# Tuning a nanobody against a tRNA methyltransferase domain

Target, a bacterial tRNA (guanine-N(1)-)-methyltransferase C-terminal domain-containing protein: MNLYIALLHYPVYDKQGHVVTTCITNLDLHDIARVARTYHVSRFFVVQPVPSQAALVRRIVHHWKEGFGAGYNATRKEAFGLMALCGTLKEAVDRVREENGGRSPRVVITAAGRFQPTIGFADLRTKIRDGEEPYLLLFGTGWGLTDDILDEADEVLEPIRGQNGYNHLSVRSAVSIVIDRLAGDRSDPIKSTGKNTFEKESLE

Starting nanobody: QVQLVESGGGLVQAGGSLRLSCAASGFTISYYAMYWYRQAPGKEREWVAAINSSGDETEYADSVKGRFTISRDNAKNTVYLQMNSLKPEDTAVYYCYVPLSSSYWGQGTQVTVSA

Predicted complex (target, then binder):
């Protein structure tokens, strides 16, 4: 499986509709890195152009990969080994290309219903499992990725839907659910390939 | 042609209520966060409220929290602003806004709150 993820702090919208850069949070870095390691994601990119925020990311990563934290918690060291800091999405795409013999990733947006979906979880899971192409999943912060990101996207993944209409997941929860559906052993046994027909599963 | 057309403004006494509407055409609002702004005479345009694409998350400027409610009807391609307990300082032109590749503003609707 050749799956990459990127958490974009820029460009995103704030609640006023301005294009902004959001701040790094420790919770996002730790939780997403641990999920990424658990499911063998190839790399977790943090896209952050602001120098002071980038410096904070570097200090956190250094602490857990090579500093005191690495000696204290070896499993956290493994998780942070997957992280890479980029100033732009283009830099993340270039890093994936370098790691894949010059092959560009297919870029997939997760947009929580802001854009028309082009692919579902079941179909994307099949393409990632059966193909050799690298895939790069983009996750937004704030009030979501800007429309300019559509120019970089090859696919728009269907949104996560609950049963009661509540659609307010933290980004680290959304990442966990998406990755489990795409790379987990039995993330959704009732989904079938090809058809939109729902059938009950009698046995696992 | 993306267009936003506000309506429902008028003159109202302090403590009164108004409901503004923003009818959108040229795009489908169901995919986008939608916003209300206002501009009082001699002041810069200021943010009032936001609603996400599904309508389940809303945010308000501190000056209007608890008094104003943003809502949407995606089937009618329309956004609303219910304004209650109006104060003279709410007097402004109210604008509907969507930040697409080009920012789009309505022409505005005047709200005047008399003392």
């Amino acid at each position: 499986m050749n799956l990459y993820i990127a958490l974009l702090h820029y460009p995103v919208y704030d609640k006023q509709g301005h294009v902004v850069t959001t701040c790094i949070t420790n919770l996002d870095l730790h939780d997403i890195a641990r999920v990424a390691r658990t499911y063998h994601v190839s790399r977790f990119f943090v896209v952050q152009p602001v120098p002071s925020q980038a410096a904070l990311v570097r200090r956190i990563v250094h602490h857990w990969k090579e500093g005191f934290g690495a000696g204290y918690n070896a499993t956290r060291k493994e998780a942070f080994g997957l992280m890479a800091l980029c100033g732009t999405l283009k830099e993340a795409v270039d890093r994936v290309r370098e790691e894949n013999g010059g092959r560009s990733p297919r870029v997939v947006i997760t947009a929580a219903g802001r854009f028309q979906p082009t692919i579902g979880f079941a179909d994307l899971r099949t393409k990632i499992r059966d193909g050799e192409e690298p895939y790069l999943l983009l996750f937004g912060t704030g009030w979501g990725l800007t429309d300019d990101i559509l120019d970089e996207a090859d696919e728009v993944l269907e949104p996560i839907r609950g049963q009661n209409g509540y659609n307010h997941l933290s980004v680290r929860s959304a990442v966990s659910i998406v990755i489990d559906r795409l790379a987990g052993d039995r993330s959704d046994p009732i989904k079938s390939t090809g058809k939109n027909t729902f059938e009950k599963e009698s046995l696992e | 042609q993306v267009q936003l057309v506000e309506s429902g403004g008028g003159l109202v006494q302090a403590g009164g209520s108004l409901r503004l509407s923003c009818a959108a055409s040229g795009f489908t609002i169901s995919y986008y966060a939608m916003y209300w702004y206002r501009q009082a005479p001699g002041k810069e345009r200021e943010w009032v409220a936001a609603i996400n694409s599904s309508g389940d998350e809303t945010e308000y400027a501190d000056s209007v929290k608890g008094r104003f409610t943003i809502s949407r009807d995606n089937a009618k391609n329309t956004v609303y602003l219910q304004m209650n307990s109006l104060k003279p300082e709410d007097t402004a032109v109210y604008y509907c806004y969507v930040p697409l590749s080009s920012s789009y503003w309505g022409q505005g609707t005047q709200v005047t709150v008399s003392a």

The site includes a target stretch from Y13 to H18, a loop from A112 to P117, the rings of W143 and H168, and a helix bearing D147 and D151. Initially, binder Y35, Y37, W47 and P99 meet the first stretch and Y31 meets the loop, while CDR2 lies against target W143 and H168.

Numbering is sequential along each chain and follows no antibody scheme. All structures and effects on binding are computed, reflecting a prediction model's judgment of the interface rather than a measurement. Each mutant is built on and compared with the reference, the best design so far.

## A50T + S53N

Problem: What happens when two small CDR2 side chains grow a little?

Solution: The pair is predicted to be tolerated, with no real gain, so the starting design remains the reference. T50 keeps alanine's contact with target W143 and hydrogen-bonds to the target K15 backbone, but binder Y35 loses its packing on that lysine. Position 53 stays peripheral.

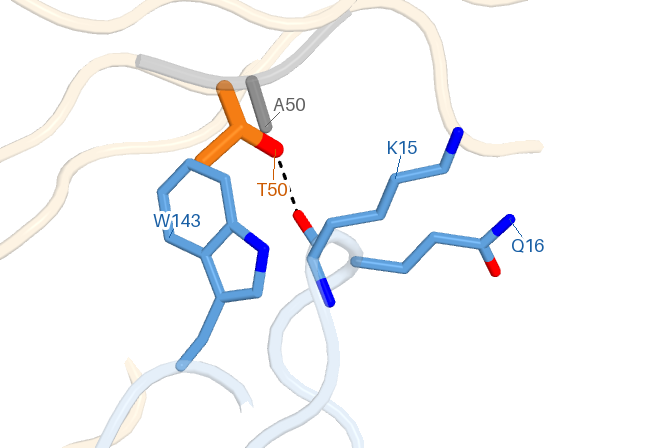
A50T near target K15, Q16 and W143, with the old side chain gray, the new one orange and target residues blue. Each close-up shows one of several predicted models, with close polar atoms joined by dashes; only those that persist from model to model count as bonds in the text.

## Y31F + P99R + S102G

Problem: How does removing a CDR1 hydroxyl combine with reshaping CDR3?

Solution: This mutant underperforms in silico and has no reliable placement. Y31 hydrogen-bonds to target Q16 in the reference, and P99 rests on target Y13 and G17. Losing the hydroxyl or proline's rigidity may matter.

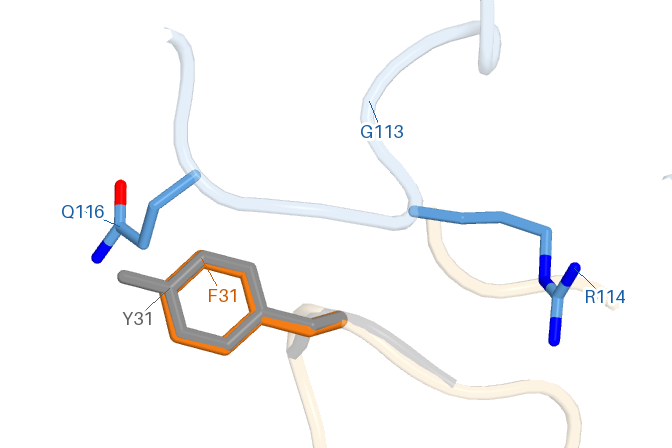
Y31F, overlaid on the reference pose, near target G113, R114 and Q16.

## A50T + D56N + S101R

Problem: What if A50T comes with one less acid and an added arginine?

Solution: The mutant comes out ahead in the prediction and becomes the reference. Where S101 only grazes target D147, R101 bonds to it through the backbone, packs on target L150 and forms a salt bridge with target D151. T50 again bonds to target K15, while N56 loosens aspartate's hold on target H168. Charge pairing with the acidic helix is a plausible cause, though it is not isolated.

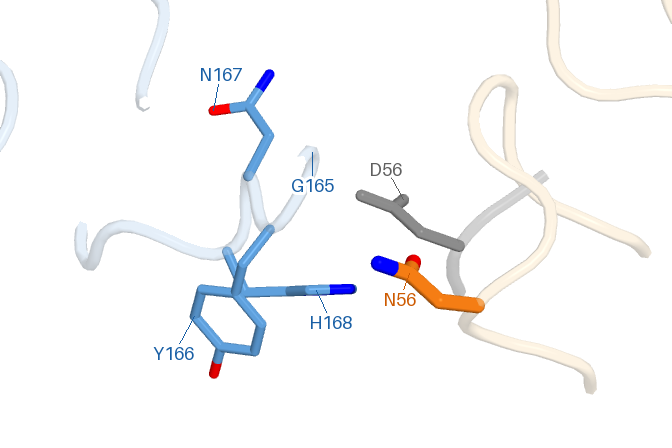
D56N beside target G165 through H168.

## Y35L + R101V

Problem: Can aliphatic side chains stand in for tyrosine and arginine?

Solution: The pair is predicted to be severely damaging, leaving the docking uncertain. Valine cannot reproduce the salt bridge to target D151, and leucine lacks the flat ring that Y35 lays on target Q16 and G17.

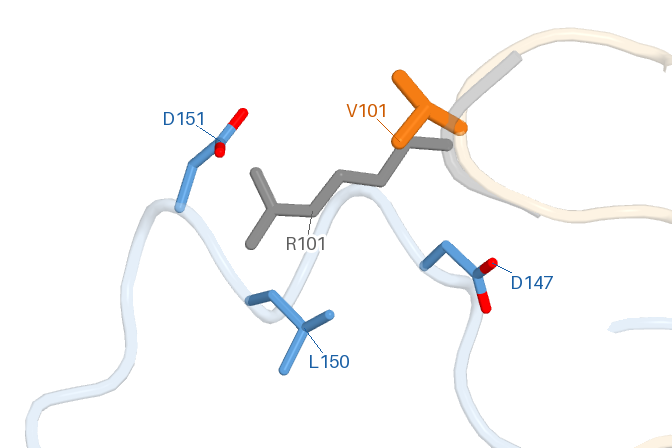
R101V, overlaid on the reference pose, near target D147, L150 and D151.

## Y35Q + N56Q

Problem: How does glutamine fare at these two positions?

Solution: The mutant falls far behind in the prediction, with no dependable binding mode. Since N56 only brushes the target in this reference, losing the Y35 ring from target Q16 and G17 seems the likelier cause.

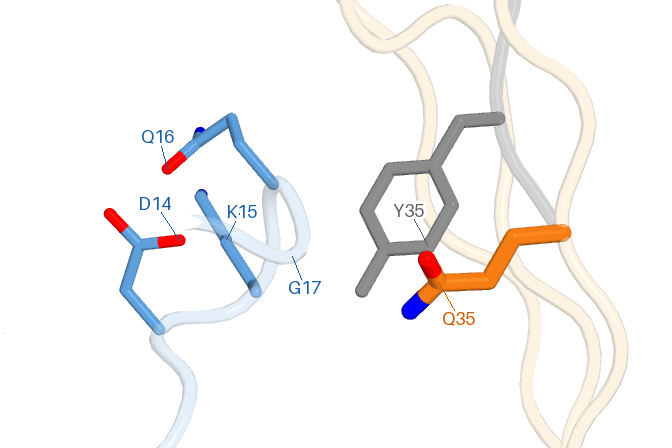
Y35Q beside target D14 through G17.

## Y32K + Y35G + R101S

Problem: What follows from moving a positive charge to CDR1 and removing side chain 35?

Solution: This combination underperforms badly in silico and cannot be placed with confidence. Y32 has little contact to lose, but glycine and serine presumably forfeit the packing on target Q16 and G17 and the bridge to target D151.

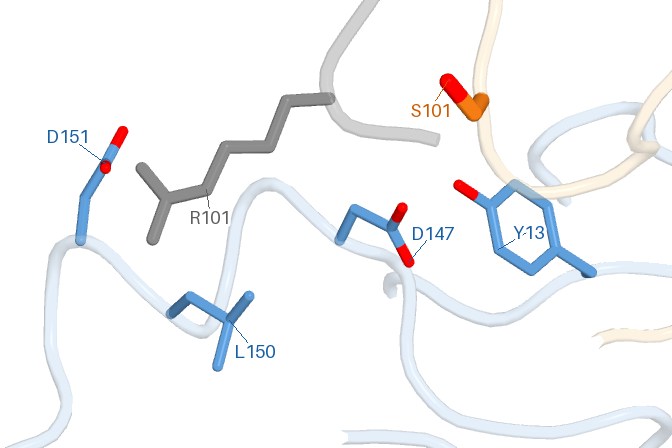
R101S, overlaid on the reference pose, near target D147, L150 and D151.

## Y31F + Y32F + N52F

Problem: What do three phenylalanines do to the interface?

Solution: They are predicted to be highly damaging, and no clear pose emerges. In this reference Y31 touches target G113 and N52 packs on target W143. A ring at 52 may be too bulky beside that tryptophan.

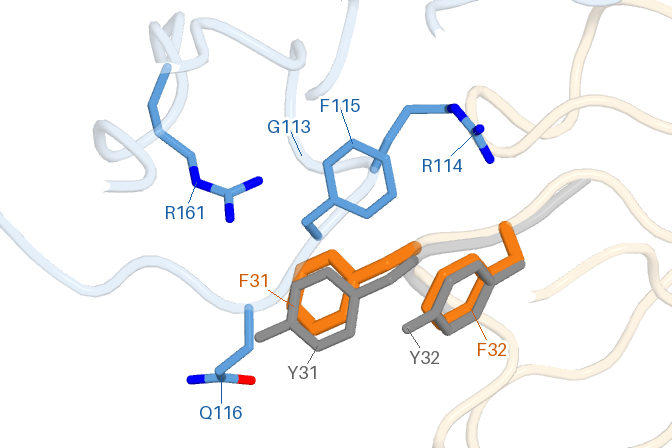
Y31F + Y32F, overlaid on the reference pose, near target G113 through Q16's loop counterpart Q116.

## Y31T + N52Y

Problem: What if tyrosine leaves position 31 and appears at 52?

Solution: The mutant comes out far behind in the prediction, its placement unresolved. Crowding at target W143 is again possible, as is lost packing between residue 31 and target G113.

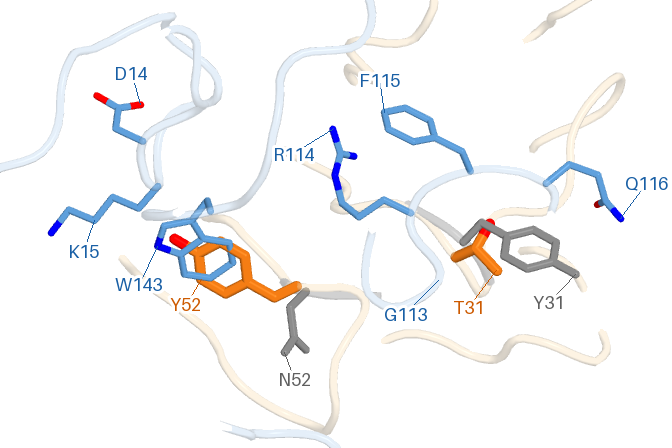
Y31T + N52Y, overlaid on the reference pose, near target G113, R114 and W143.

## Y31H + N52S

Problem: How do histidine and serine fare at the same positions?

Solution: This mutant outperforms the reference in silico and replaces it. H31 hydrogen-bonds to the target G113 backbone and packs on target R114, which may outweigh the fainter contact of S52 with target W143. Elsewhere, P99 gains packing on target G17 and R101 loses it on target L150.

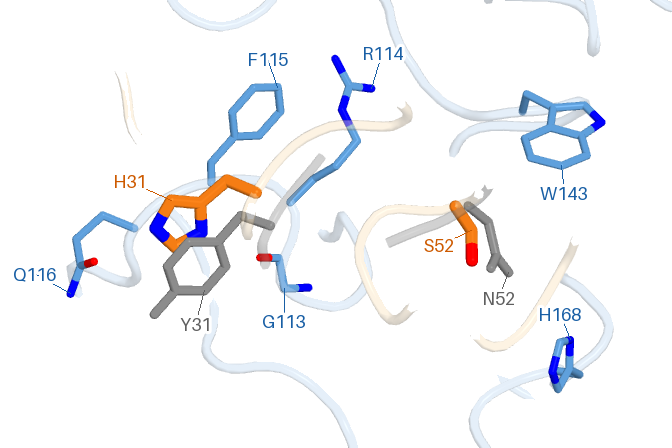
Y31H + N52S near target G113, R114 and W143.

## S52L + N56Q

Problem: What comes of lengthening two CDR2 side chains?

Solution: The pair is predicted to be very damaging and yields no trustworthy pose. N56 now hydrogen-bonds to target G165 and H168, a geometry that an extra methylene could upset. Leucine may also crowd target W143.

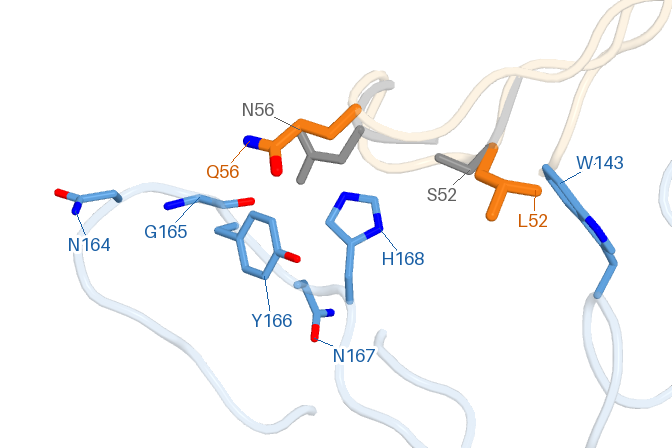
S52L + N56Q, overlaid on the reference pose, near target W143, G165 and H168.

## H31Y + L100M

Problem: What happens when tyrosine returns to 31 alongside a CDR3 methionine?

Solution: The change is predicted to be advantageous, and both mutations are kept. Y31 trades histidine's contacts for packing on target F115, Q116 and P117, a surface that may suit the larger ring. M100, like leucine, only skims target Y13 and D147, so the contacts do not reveal its contribution.

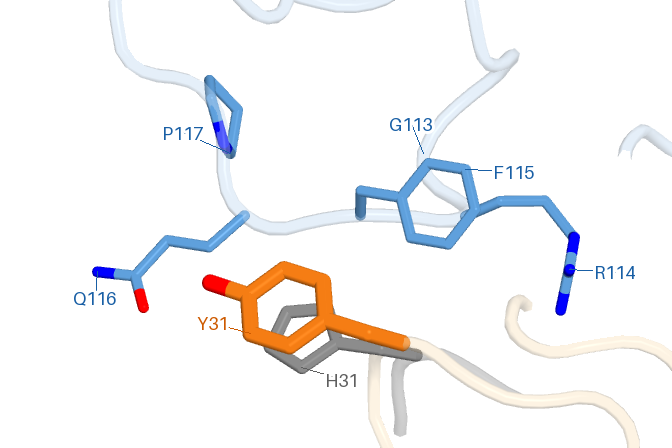
H31Y along target G113 through P117.

## Y35L + T50I + S53N

Problem: How do two aliphatic replacements combine with asparagine at 53?

Solution: The mutant underperforms by a wide margin in silico. The nanobody shifts, and none of the new residues holds a steady contact. Isoleucine lacks the hydroxyl that T50 offers the target K15 backbone, which may compound the loss of the Y35 ring.

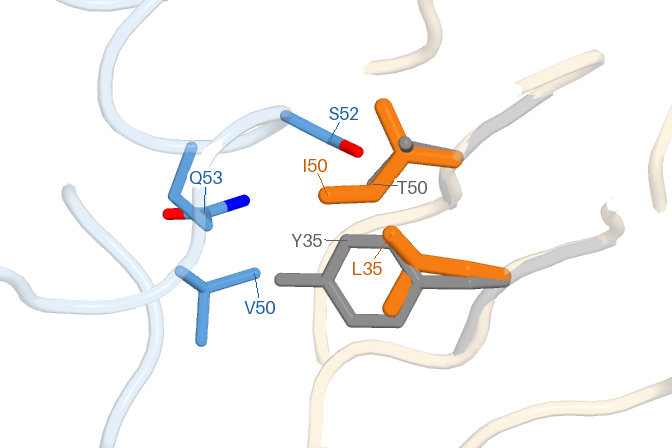
Y35L + T50I, with the old binder overlaid on the new pose, near the target's V50, S52 and Q53.

## N56S + R101Q

Problem: Can shorter polar side chains serve at 56 and 101?

Solution: The prediction puts this mutant far behind. Q101 contacts target D147 and L150 but has no charge to pair with target D151. S56 bonds to target H168 without asparagine's bond to target G165, and binder Y31 and E57 also lose contacts, so the cost may be shared.

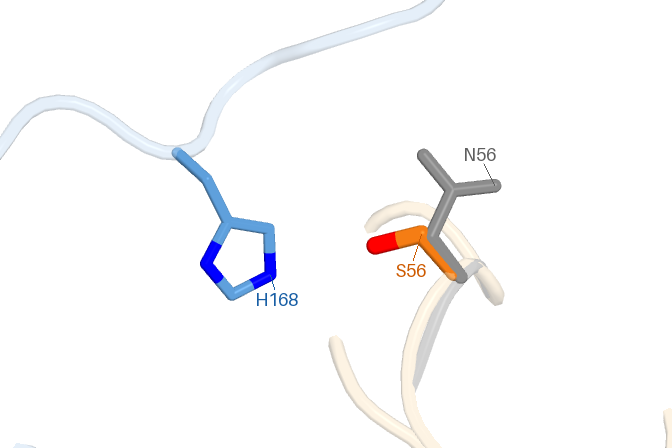
N56S near target H168, with the old binder overlaid on the new pose.

## S53A + N56D

Problem: What if 53 loses its hydroxyl and 56 regains its acid?

Solution: The mutant comes out about level in the prediction, and the reference stands. D56 keeps the backbone bond and packing with target H168, and losing the bond to target G165 has little apparent cost. A53, like serine, makes only slight contact.

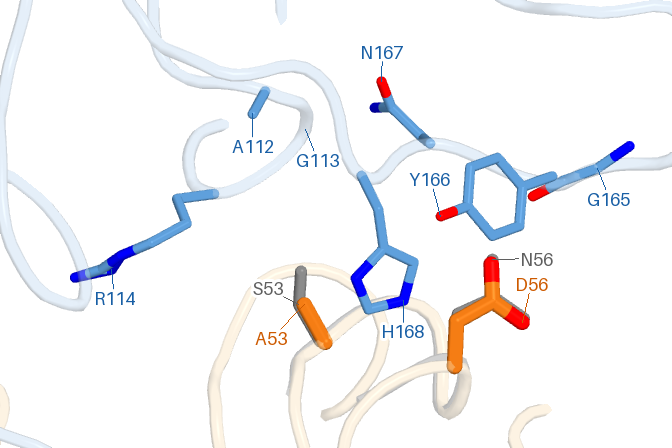
S53A + N56D near target G113, G165 and H168.

## Y32R + S53N

Problem: How does a CDR1 arginine combine with asparagine at 53?

Solution: The pair outperforms in silico and joins the reference. R32 turns a glancing contact with target D147 into a salt bridge, despite the like charge of target R114 nearby. N53 hydrogen-bonds to the backbone of target A112 and G113. These gains seem to outweigh Y31 losing target P117 and N56 losing its bond to target H168. Earlier mutants with S53N show no gain, so any benefit from it probably depends on context.

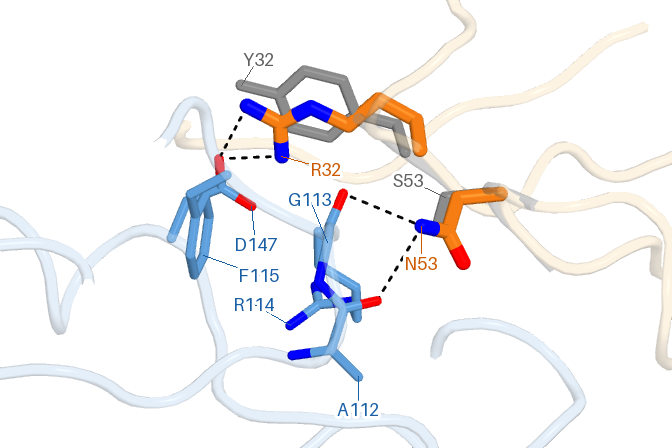
Y32R + S53N near target A112, G113, R114 and D147.

## Y35N + M100L

Problem: What results from a small amide at 35 and leucine back at 100?

Solution: The result is predicted to be strongly damaging, with no settled pose. Earlier references accommodate L100, which points to the loss of Y35 packing on target Q16 and G17.

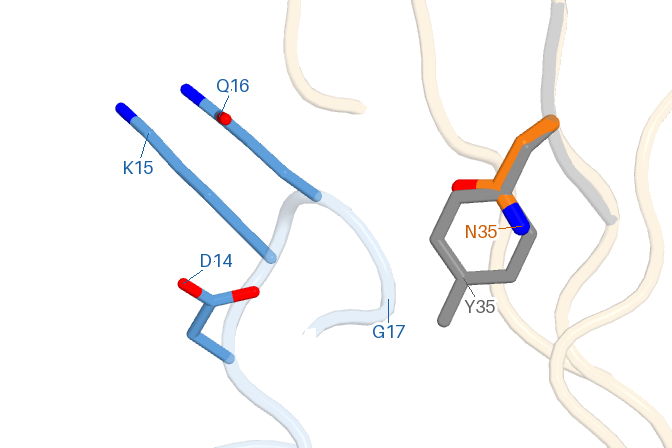
Y35N, overlaid on the reference pose, beside target D14 through G17.

## N53D + N56H

Problem: Can aspartate and histidine replace the two CDR2 asparagines?

Solution: This mutant lands far behind in the prediction. H56 keeps the bond to target G165, but D53 loses those to target A112 and G113, perhaps because a carboxylate cannot donate hydrogen bonds to backbone carbonyls. Binder Y37 also loses its bond to target H18.

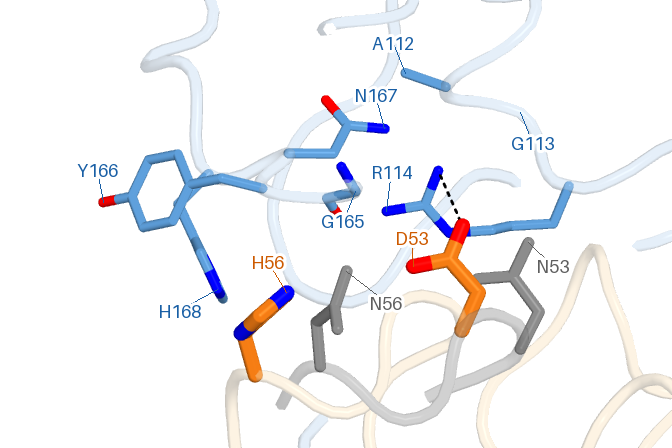
N53D + N56H near target A112, G113, G165 and H168.

## Y31L + Y35H

Problem: How do leucine and histidine compare with two CDR1 tyrosines?

Solution: They underperform heavily in silico, and the docking is unreliable. Leucine may fit target R114, F115 and Q116 less well than Y31 does, and histidine's smaller ring may not cover target Q16 and G17.

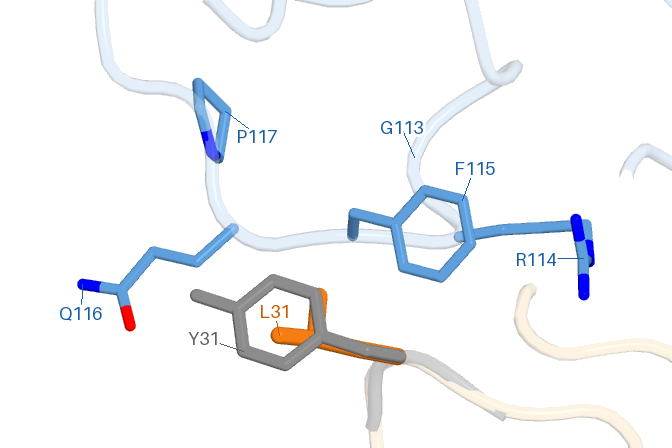
Y31L, overlaid on the reference pose, along target G113 through P117.

## The resulting design

The best design carries Y32R + A50T + N52S + S53N + D56N + L100M + S101R. It comes out far ahead of the start in the prediction, with a confidently modelled interface.

Final sequence: QVQLVESGGGLVQAGGSLRLSCAASGFTISYRAMYWYRQAPGKEREWVATISNSGNETEYADSVKGRFTISRDNAKNTVYLQMNSLKPEDTAVYYCYVPMRSSYWGQGTQVTVSA

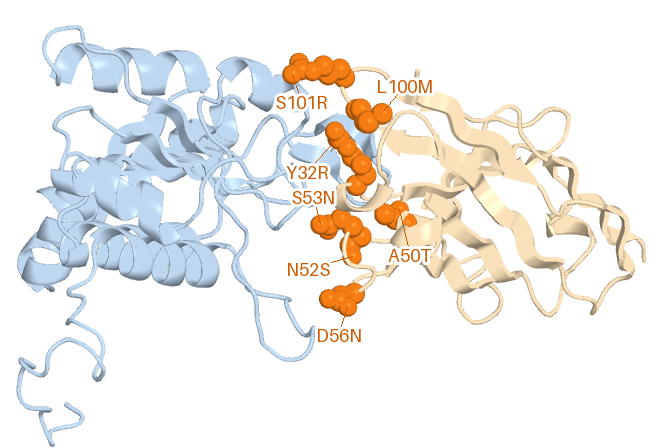
The final complex, with the target pale blue, the binder pale orange and side chains that differ from the start as orange spheres.

## What this target wants from a binder

Because every mutant combines mutations, preferences at single positions are inferences. The predictions most consistently favor tyrosine at binder position 35, lying on target Q16 and G17: every mutant that replaces it falls far behind. Binder Y37, W47, T50, E59 and P99 hold the same stretch, with T50 supplying a hydroxyl and E59 a negative charge for target K15. Binder A33, T50 and E59 also pack on target W143.

Toward the acidic helix, the predictions favor arginines at binder positions 32 and 101, paired with target D147 and D151. Along target A112 to Q116, they favor tyrosine at 31 for packing and asparagine at 53 for bonds to the backbone. Binder position 52 does best when small, and 56 accepts asparagine or aspartate near target G165 and H168.

The changes to avoid, as far as the predictions go, are replacing binder Y35, removing the charge at 101, adding bulk at 52, placing an acid at 53 and lengthening the side chain at 56.